Scientist: An isoleucine on a helix sits at the centre of this site, beside a strand that a binder can pair with. The target is an Asp23/Gls24 family envelope stress response protein from Pseudonocardiaceae, and the binder is a nanobody.

The target sequence is: MSATGAEVIADAVAAAVRACPAVAGLHGGRYGEVATYLPGRAVLGVRVTDEEVSVHVVGRYPASITEIAGQVRTAVRAVVADRLVSVTVEDLAVTESRHP

The starting nanobody is: QVQLVESGGGLVQAGDSLRLSCAASGRTSSIKAMAWFRQAPGKEREFVAAIFIAEEVTYYADSVRGRFTISKDNAKNTVNLRMNSLKSEDTAIYYCAAALEDDFLRIRGVEGLDYWGQGTQVTVSS

Computed backbone of the complex, before any changes:
Amino acid sequence: MSATGAEVIADAVAAAVRACPAVAGLHGGRYGEVATYLPGRAVLGVRVTDEEVSVHVVGRYPASITEIAGQVRTAVRAVVADRLVSVTVEDLAVTESRHP
Amino acid sequence: QVQLVESGGGLVQAGDSLRLSCAASGRTSSIKAMAWFRQAPGKEREFVAAIFIAEEVTYYADSVRGRFTISKDNAKNTVNLRMNSLKSEDTAIYYCAAALEDDFLRIRGVEGLDYWGQGTQVTVSS
Repeated sequence: MSATGAEVIADAVAAAVRACPAVAGLHGGRYGEVATYLPGRAVLGVRVTDEEVSVHVVGRYPASITEIAGQVRTAVRAVVADRLVSVTVEDLAVTESRHP
Repeated sequence: QVQLVESGGGLVQAGDSLRLSCAASGRTSSIKAMAWFRQAPGKEREFVAAIFIAEEVTYYADSVRGRFTISKDNAKNTVNLRMNSLKSEDTAIYYCAAALEDDFLRIRGVEGLDYWGQGTQVTVSS
């Protein structure tokens, strides 16, 4: 897979995962070590290899692990149909109060 | 009604890698998650890593993230912990544990685990 292919896949995966209702966001790990590094930027929380797509997410409380995993895997497989999908949940985000 | 047996502990040098395994037997279909905890001398048992079995979702303590990888064997009922870049601070008895409830927040505490193994010693010398 070319570098251009990895960039397209990482961006599409990130967008699809962010659209999941059970996902509050992507997470690059404590030190940003989980990412696809590109010229002048990084797609945090997504790592792409020829064999596997790895995503690290913050789940949206009170979604269950089943809901998070199901939504994320469905979203990633819609982008990349023929690779293993690895999902790590880094934390759960609680819905913040809105200022009245 | 679930038994857990750890293996793979030992004495290694700082910077080395080591692989722990946990074999589950008994009513293993009831297990929703498996986790590793560790206990260093004079300290409380602390969470290391967990995997949710059906979902294959993983979670790691900050102190091991990026160095340790939890996985399940495709042959069901075995969970592994690969430990890379070991430090003297990783010296501890490592315990395998299993949970019957699928609860992300509870799995990180000792009270959230229903079954425990007897532990395996990992010693990291400098």

How do they meet?

Colleague: All structures and binding outcomes here come from evaluating computed models, and none is measured. Numbering runs sequentially along each chain, without an antibody scheme. In CDR2, binder Thr58 pairs its backbone with target Val87 and Val89, while binder Phe52, Glu55 and Val57 gather around the isoleucine, Ile65. Phe104 joins them from CDR3.

Scientist: Would the binder variant Asp102→Gln be preferred over the starting design?

Colleague: Yes, it is predicted to bind better. In CDR3, aspartate hydrogen-bonds to target Thr66, whereas glutamine only brushes Ser64, Ile65 and Thr66. Those contacts don't explain the gain, though removing a charge beside a hydrophobic patch may help. This becomes the baseline, the design that new substitutions are made on and compared with.

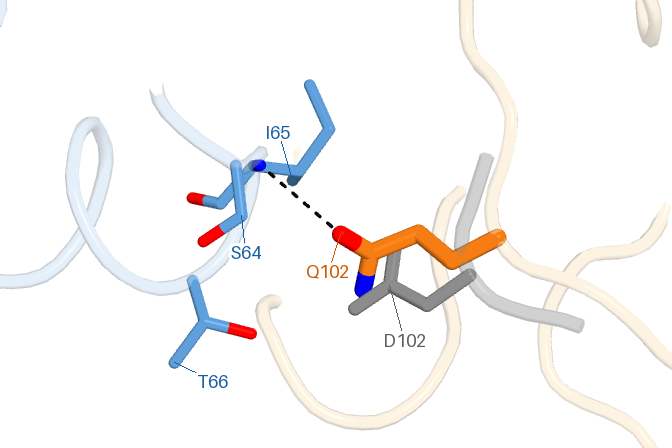
Binder Asp102→Gln, with the old side chain gray, the new one orange, and target Ser64, Ile65 and Thr66 blue. In every panel, a dashed line is a polar contact in that particular model; some don't hold up in repeat predictions, and the text doesn't count them.

Scientist: Up, down or flat: how does Val110→Ala in CDR3 affect binding?

Colleague: Flat, by prediction. Neither side chain keeps in contact with the target. A salt bridge appears between binder Arg108 and target Asp91 but brings no net benefit, so Val110 stays.

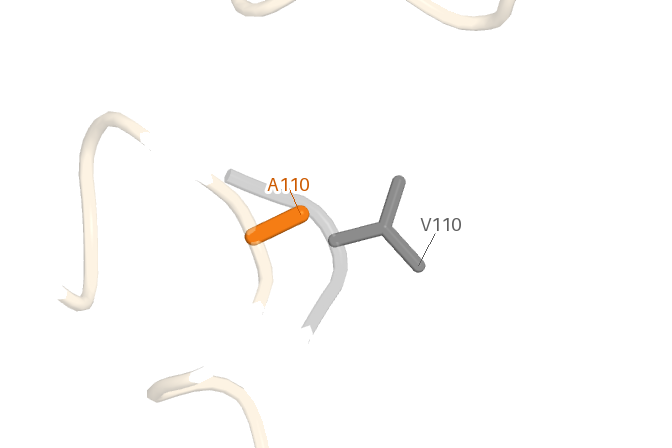
Binder Val110→Ala, with no target residue near enough to draw.

Scientist: Suppose someone swaps in Leu105→Phe, also in CDR3. Is that an upgrade?

Colleague: Yes, a predicted upgrade. In the baseline, leucine only grazes target Leu92, while phenylalanine rests against it. The broader ring probably covers more of that hydrophobic side chain. Phe105 is carried forward.

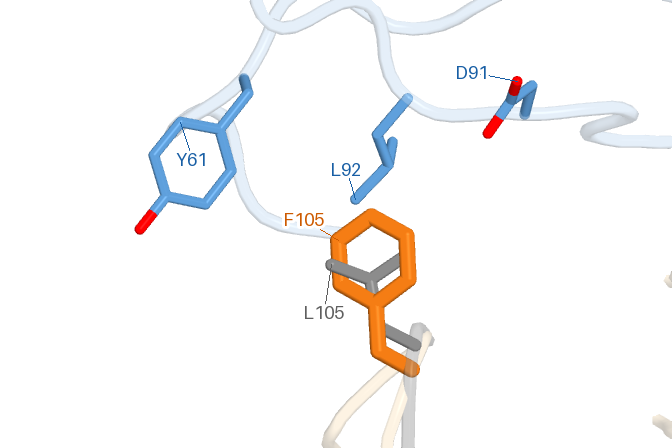
Binder Leu105→Phe beside target Tyr61, Asp91 and Leu92.

Scientist: After Phe104→Tyr next door, does the nanobody bind more or less avidly?

Colleague: Far less avidly, the prediction says. Phenylalanine nestles among target Ile65, Val89, Asp91 and Leu92. With tyrosine, no reliable binding arrangement emerges, so I can only infer that this largely nonpolar spot lacks room or a partner for the hydroxyl. Phe104 stays.

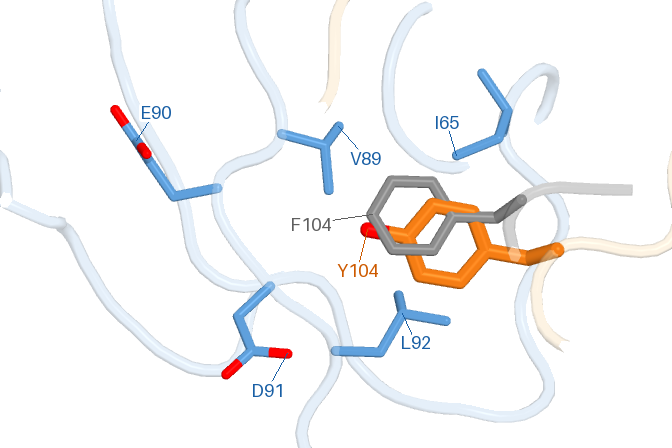
Binder Phe104→Tyr with target Ile65, Val89, Glu90, Asp91 and Leu92.

Scientist: Would Glu55→Tyr in CDR2 be preferred over the baseline?

Colleague: No, the baseline is expected to bind far better. Glutamate lies against target Ile65, Thr66 and Ala69, hydrogen-bonds to Thr66, and uses its backbone to bond with Arg73. The tyrosine variant cannot be placed with confidence. A bulky ring may fit poorly against this helix, and Glu55 is retained.

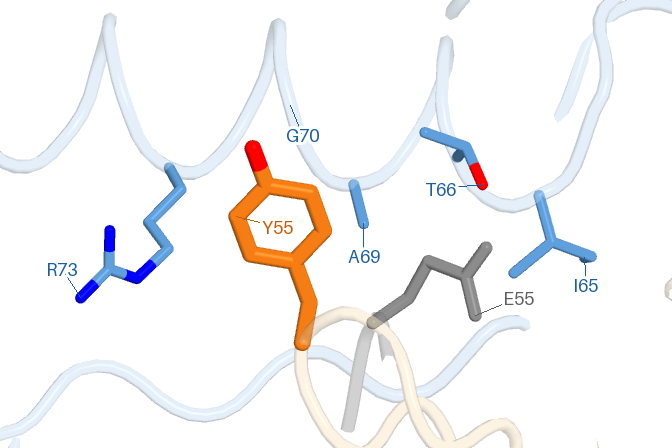
Binder Glu55→Tyr with target Ile65, Thr66, Ala69, Gly70 and Arg73.

Scientist: Does Phe105→Tyr send binding up or down, or leave it flat?

Colleague: Up, as computed. The ring still leans on target Leu92, and the residue now hydrogen-bonds to Asp91 and the Leu92 backbone. A hydroxyl seems welcome here because polar partners are within reach. Tyr105 enters the baseline.

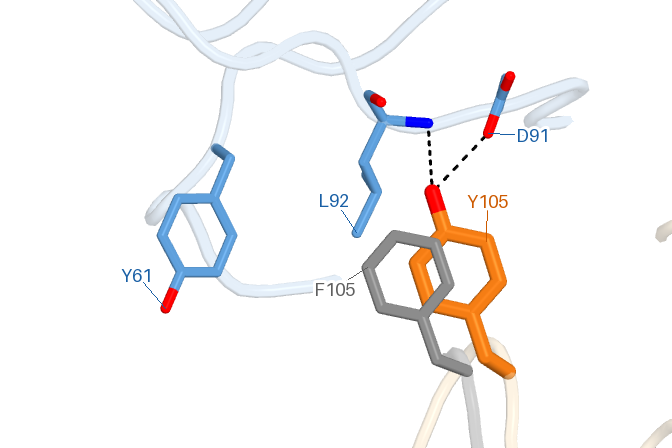
Binder Phe105→Tyr near target Tyr61, Asp91 and Leu92.

Scientist: Suppose Tyr105→Phe and Leu113→Tyr go into CDR3 together. Is that an upgrade?

Colleague: Yes, the pair is a modelled upgrade, and both are kept. Binder position 105 gives up its hydrogen bonds but sits against target Tyr61 as well as Leu92. Position 113 has no lasting target contact before or after. The earlier Phe105 baseline differs from this one only at 113, which suggests that Tyr113 helps indirectly, perhaps by shaping the loop. Which ring is better at 105 alongside it remains untested.

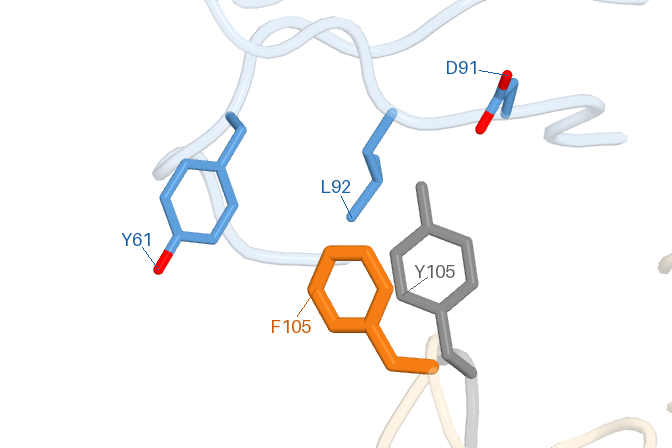
Binder Tyr105→Phe with target Tyr61, Asp91 and Leu92.

Scientist: After Glu55→Leu, does the binder hold on more or less avidly?

Colleague: Much less avidly, by prediction. Baseline Glu55 touches target Ile65 and Thr66 and keeps its bonds to Thr66 and Arg73, while the leucine variant has no dependable placement. Leucine's side chain cannot hydrogen-bond, so hydrophobic contact alone seems insufficient. The baseline stands.

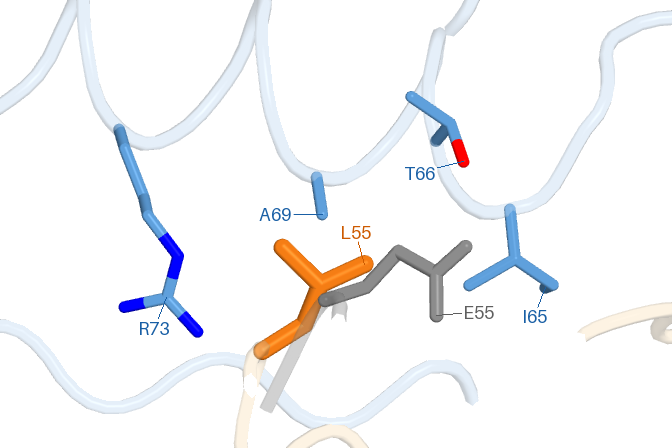
Binder Glu55→Leu beside target Ile65, Thr66, Ala69 and Arg73.

Scientist: Would a small polar residue there, Glu55→Ser, be preferred for engaging the target?

Colleague: No, predicted binding is far better with glutamate, which stays. The serine variant's position on the target is uncertain. Serine can hydrogen-bond, but it may be too short both to cover target Ile65 and to bond with Thr66.

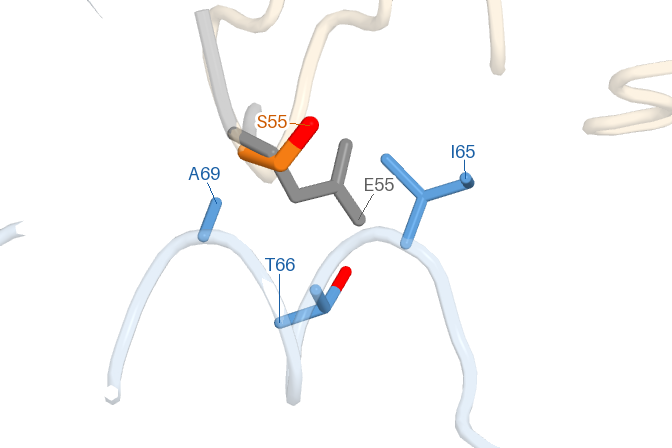
Binder Glu55→Ser near target Ile65, Thr66 and Ala69.

Scientist: Up, down or flat for its CDR2 neighbour, Glu56→Gly?

Colleague: Down, in the model. The backbone of binder Glu56 hydrogen-bonds to target Arg73, whereas glycine loses that bond and merely skims Arg73 and Val87. Glycine has the same backbone groups, so its extra flexibility may be loosening the loop that presents them. Glu56 remains.

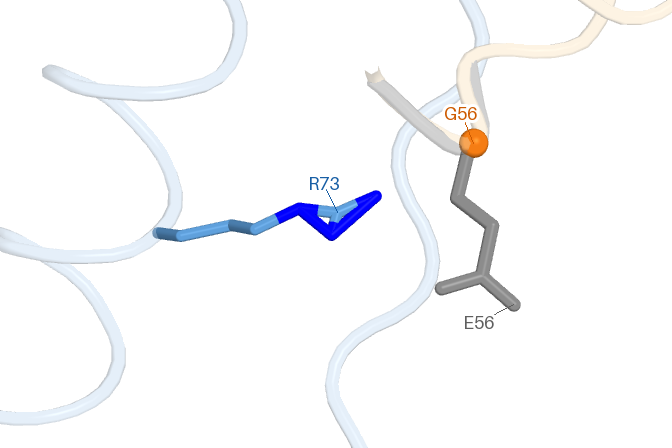
Binder Glu56→Gly beside target Arg73.

Scientist: Would swapping in Gln102→Asn be an upgrade?

Colleague: No, a large predicted downgrade. In the current baseline, binder Gln102 rests on target Ile65, and asparagine, one carbon shorter, only grazes Ile65 and Thr66. Elsewhere, binder Glu55 gains contact with target Ala69, but the binder's framework Arg65 loses its contact with target Gly29 and its salt bridge to Glu33. With aspartate also trailing glutamine, reach plausibly matters more than charge here. Gln102 stays.

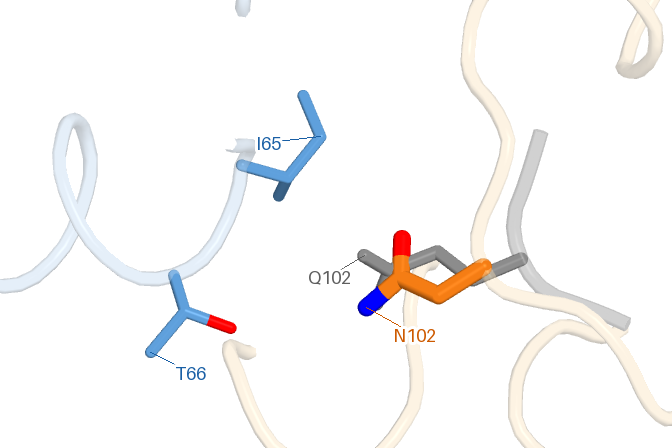
Binder Gln102→Asn with target Ile65 and Thr66.

Scientist: With Glu55→Thr, is binding more or less avid?

Colleague: Far less avid, as modelled, so the baseline is unchanged. There is no trustworthy complex to inspect. Threonine is short and branched, and like the other replacements it probably cannot match glutamate's combination of reach along target Ile65 and a hydrogen bond to Thr66.

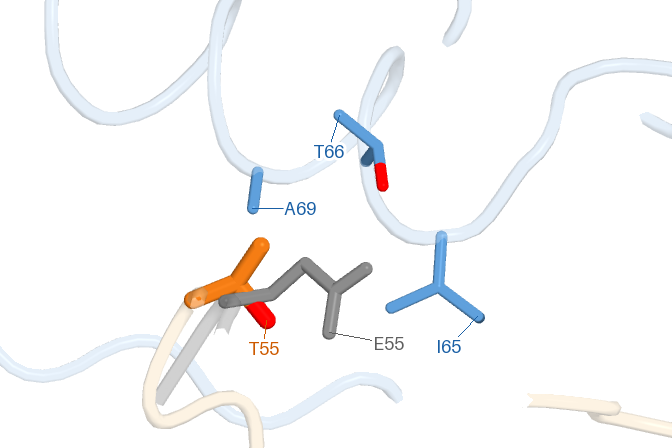
Binder Glu55→Thr near target Ile65, Thr66 and Ala69.

Scientist: Would Thr58→Leu, on the CDR2 strand, be preferred over the baseline?

Colleague: No, neither is predicted to bind better. Backbone pairing with target Val87 and Val89 survives. Threonine's additional hydrogen bonds, to Thr88 and the Val87 backbone, give way to leucine's nonpolar contact with Thr88. The trade appears even, perhaps because the main chain does most of the work. Thr58 is kept.

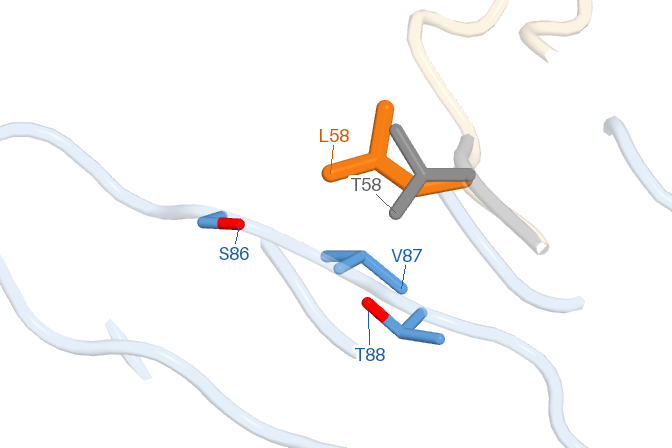
Binder Thr58→Leu alongside target Ser86, Val87 and Thr88.

Scientist: How does Glu56→Pro move binding: up, down or flat?

Colleague: Sharply down, by prediction, and no convincing bound arrangement emerges. Proline restricts the backbone and removes its amide hydrogen, which could distort the loop that bonds to target Arg73. Together with glycine, it suggests that backbone shape matters here. Glu56 stays.

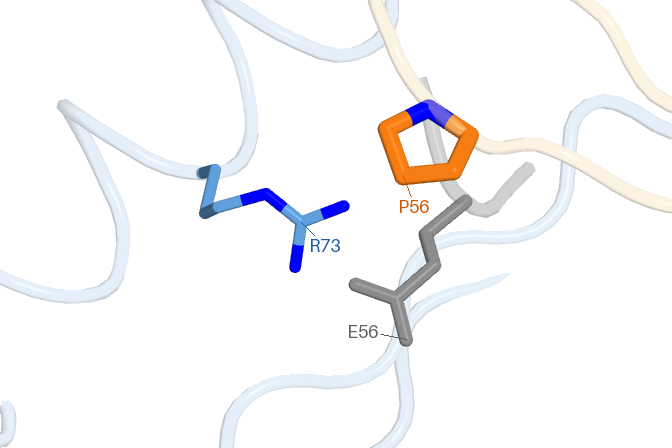
Binder Glu56→Pro near target Arg73.

Scientist: Suppose Tyr59→His goes into CDR2. Is that an upgrade?

Colleague: Yes, a computed upgrade. Histidine preserves tyrosine's contact with target Glu90 and adds a hydrogen bond to the Val89 backbone. The smaller ring seems to put a nitrogen where it can reinforce the strand pairing. His59 joins the baseline.

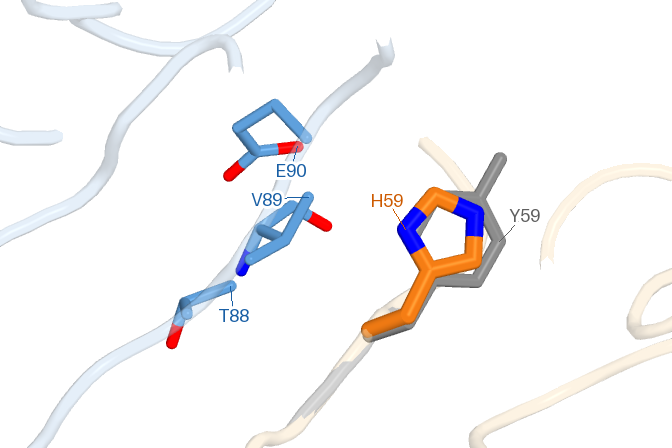
Binder Tyr59→His with target Thr88, Val89 and Glu90.

Scientist: After Glu56→Lys and Phe104→Ile together, does it bind more or less avidly?

Colleague: Much less avidly, the model suggests, and the variant cannot be reliably positioned. Lysine puts a positive charge near target Arg73, and isoleucine removes the ring lying among Ile65, Val89, Asp91 and Leu92. Either or both could be responsible, and neither is kept.

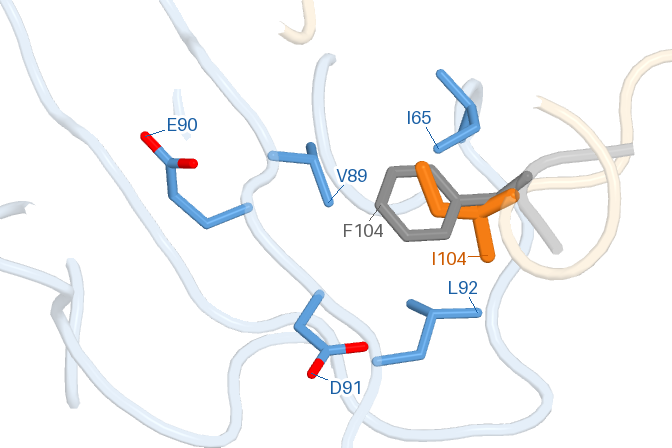
Binder Phe104→Ile with target Ile65, Val89, Glu90, Asp91 and Leu92.

Scientist: Would Phe52→His in CDR2 be preferred over the baseline?

Colleague: No, the baseline is predicted to bind better. Both rings touch target Ile65, but with histidine, binder Phe104 loses its own contact there, and binder His59 shifts its packing from target Glu90 to Val89. A smaller, more polar ring may unsettle the hydrophobic cluster. Phe52 remains.

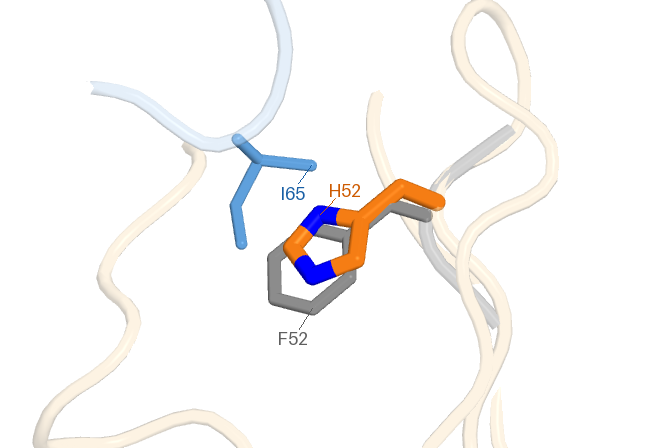
Binder Phe52→His beside target Ile65.

Scientist: Which design comes out best overall?

Colleague: The one carrying Tyr59→His, Asp102→Gln, Leu105→Phe and Leu113→Tyr. It is predicted to bind far better than the start, and its interface is modelled with confidence.

Its sequence is: QVQLVESGGGLVQAGDSLRLSCAASGRTSSIKAMAWFRQAPGKEREFVAAIFIAEEVTHYADSVRGRFTISKDNAKNTVNLRMNSLKSEDTAIYYCAAALEQDFFRIRGVEGYDYWGQGTQVTVSS

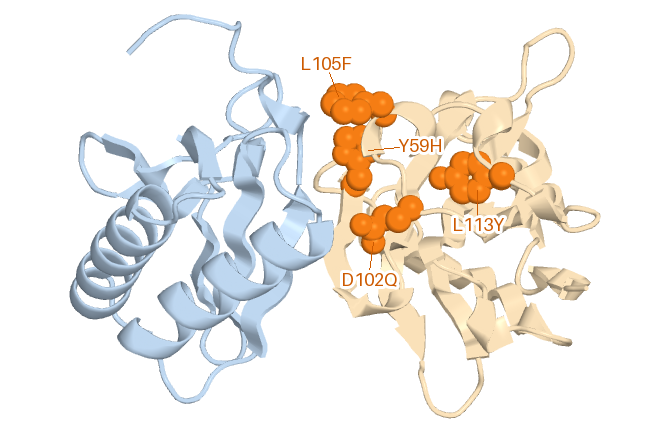
The whole final complex, with the target pale blue, the binder pale orange, and side chains that differ from the start as orange spheres.

Scientist: So what does this target want from a binder?

Colleague: The predictions favor a hydrophobic cover over target Ile65, built from binder Phe52, Val57 and Phe104 and flanked by long polar side chains: Glu55, which bonds to target Thr66, and Gln102. Along the target's strand, they favor backbone pairing through binder position 58, where threonine or leucine serves, plus a hydrogen bond from His59. An aromatic ring at binder 105 suits target Leu92, and Tyr113 may support the binder indirectly. Binder Asp62 makes a salt bridge with target Arg30, as binder Arg65 does with Glu33 and Glu90, though no substitution tests these.

The predictions argue against adding a hydroxyl at binder 104, putting histidine at 52, shortening 102, placing glycine or proline at 56, and replacing Glu55 with an aromatic, aliphatic or short polar side chain.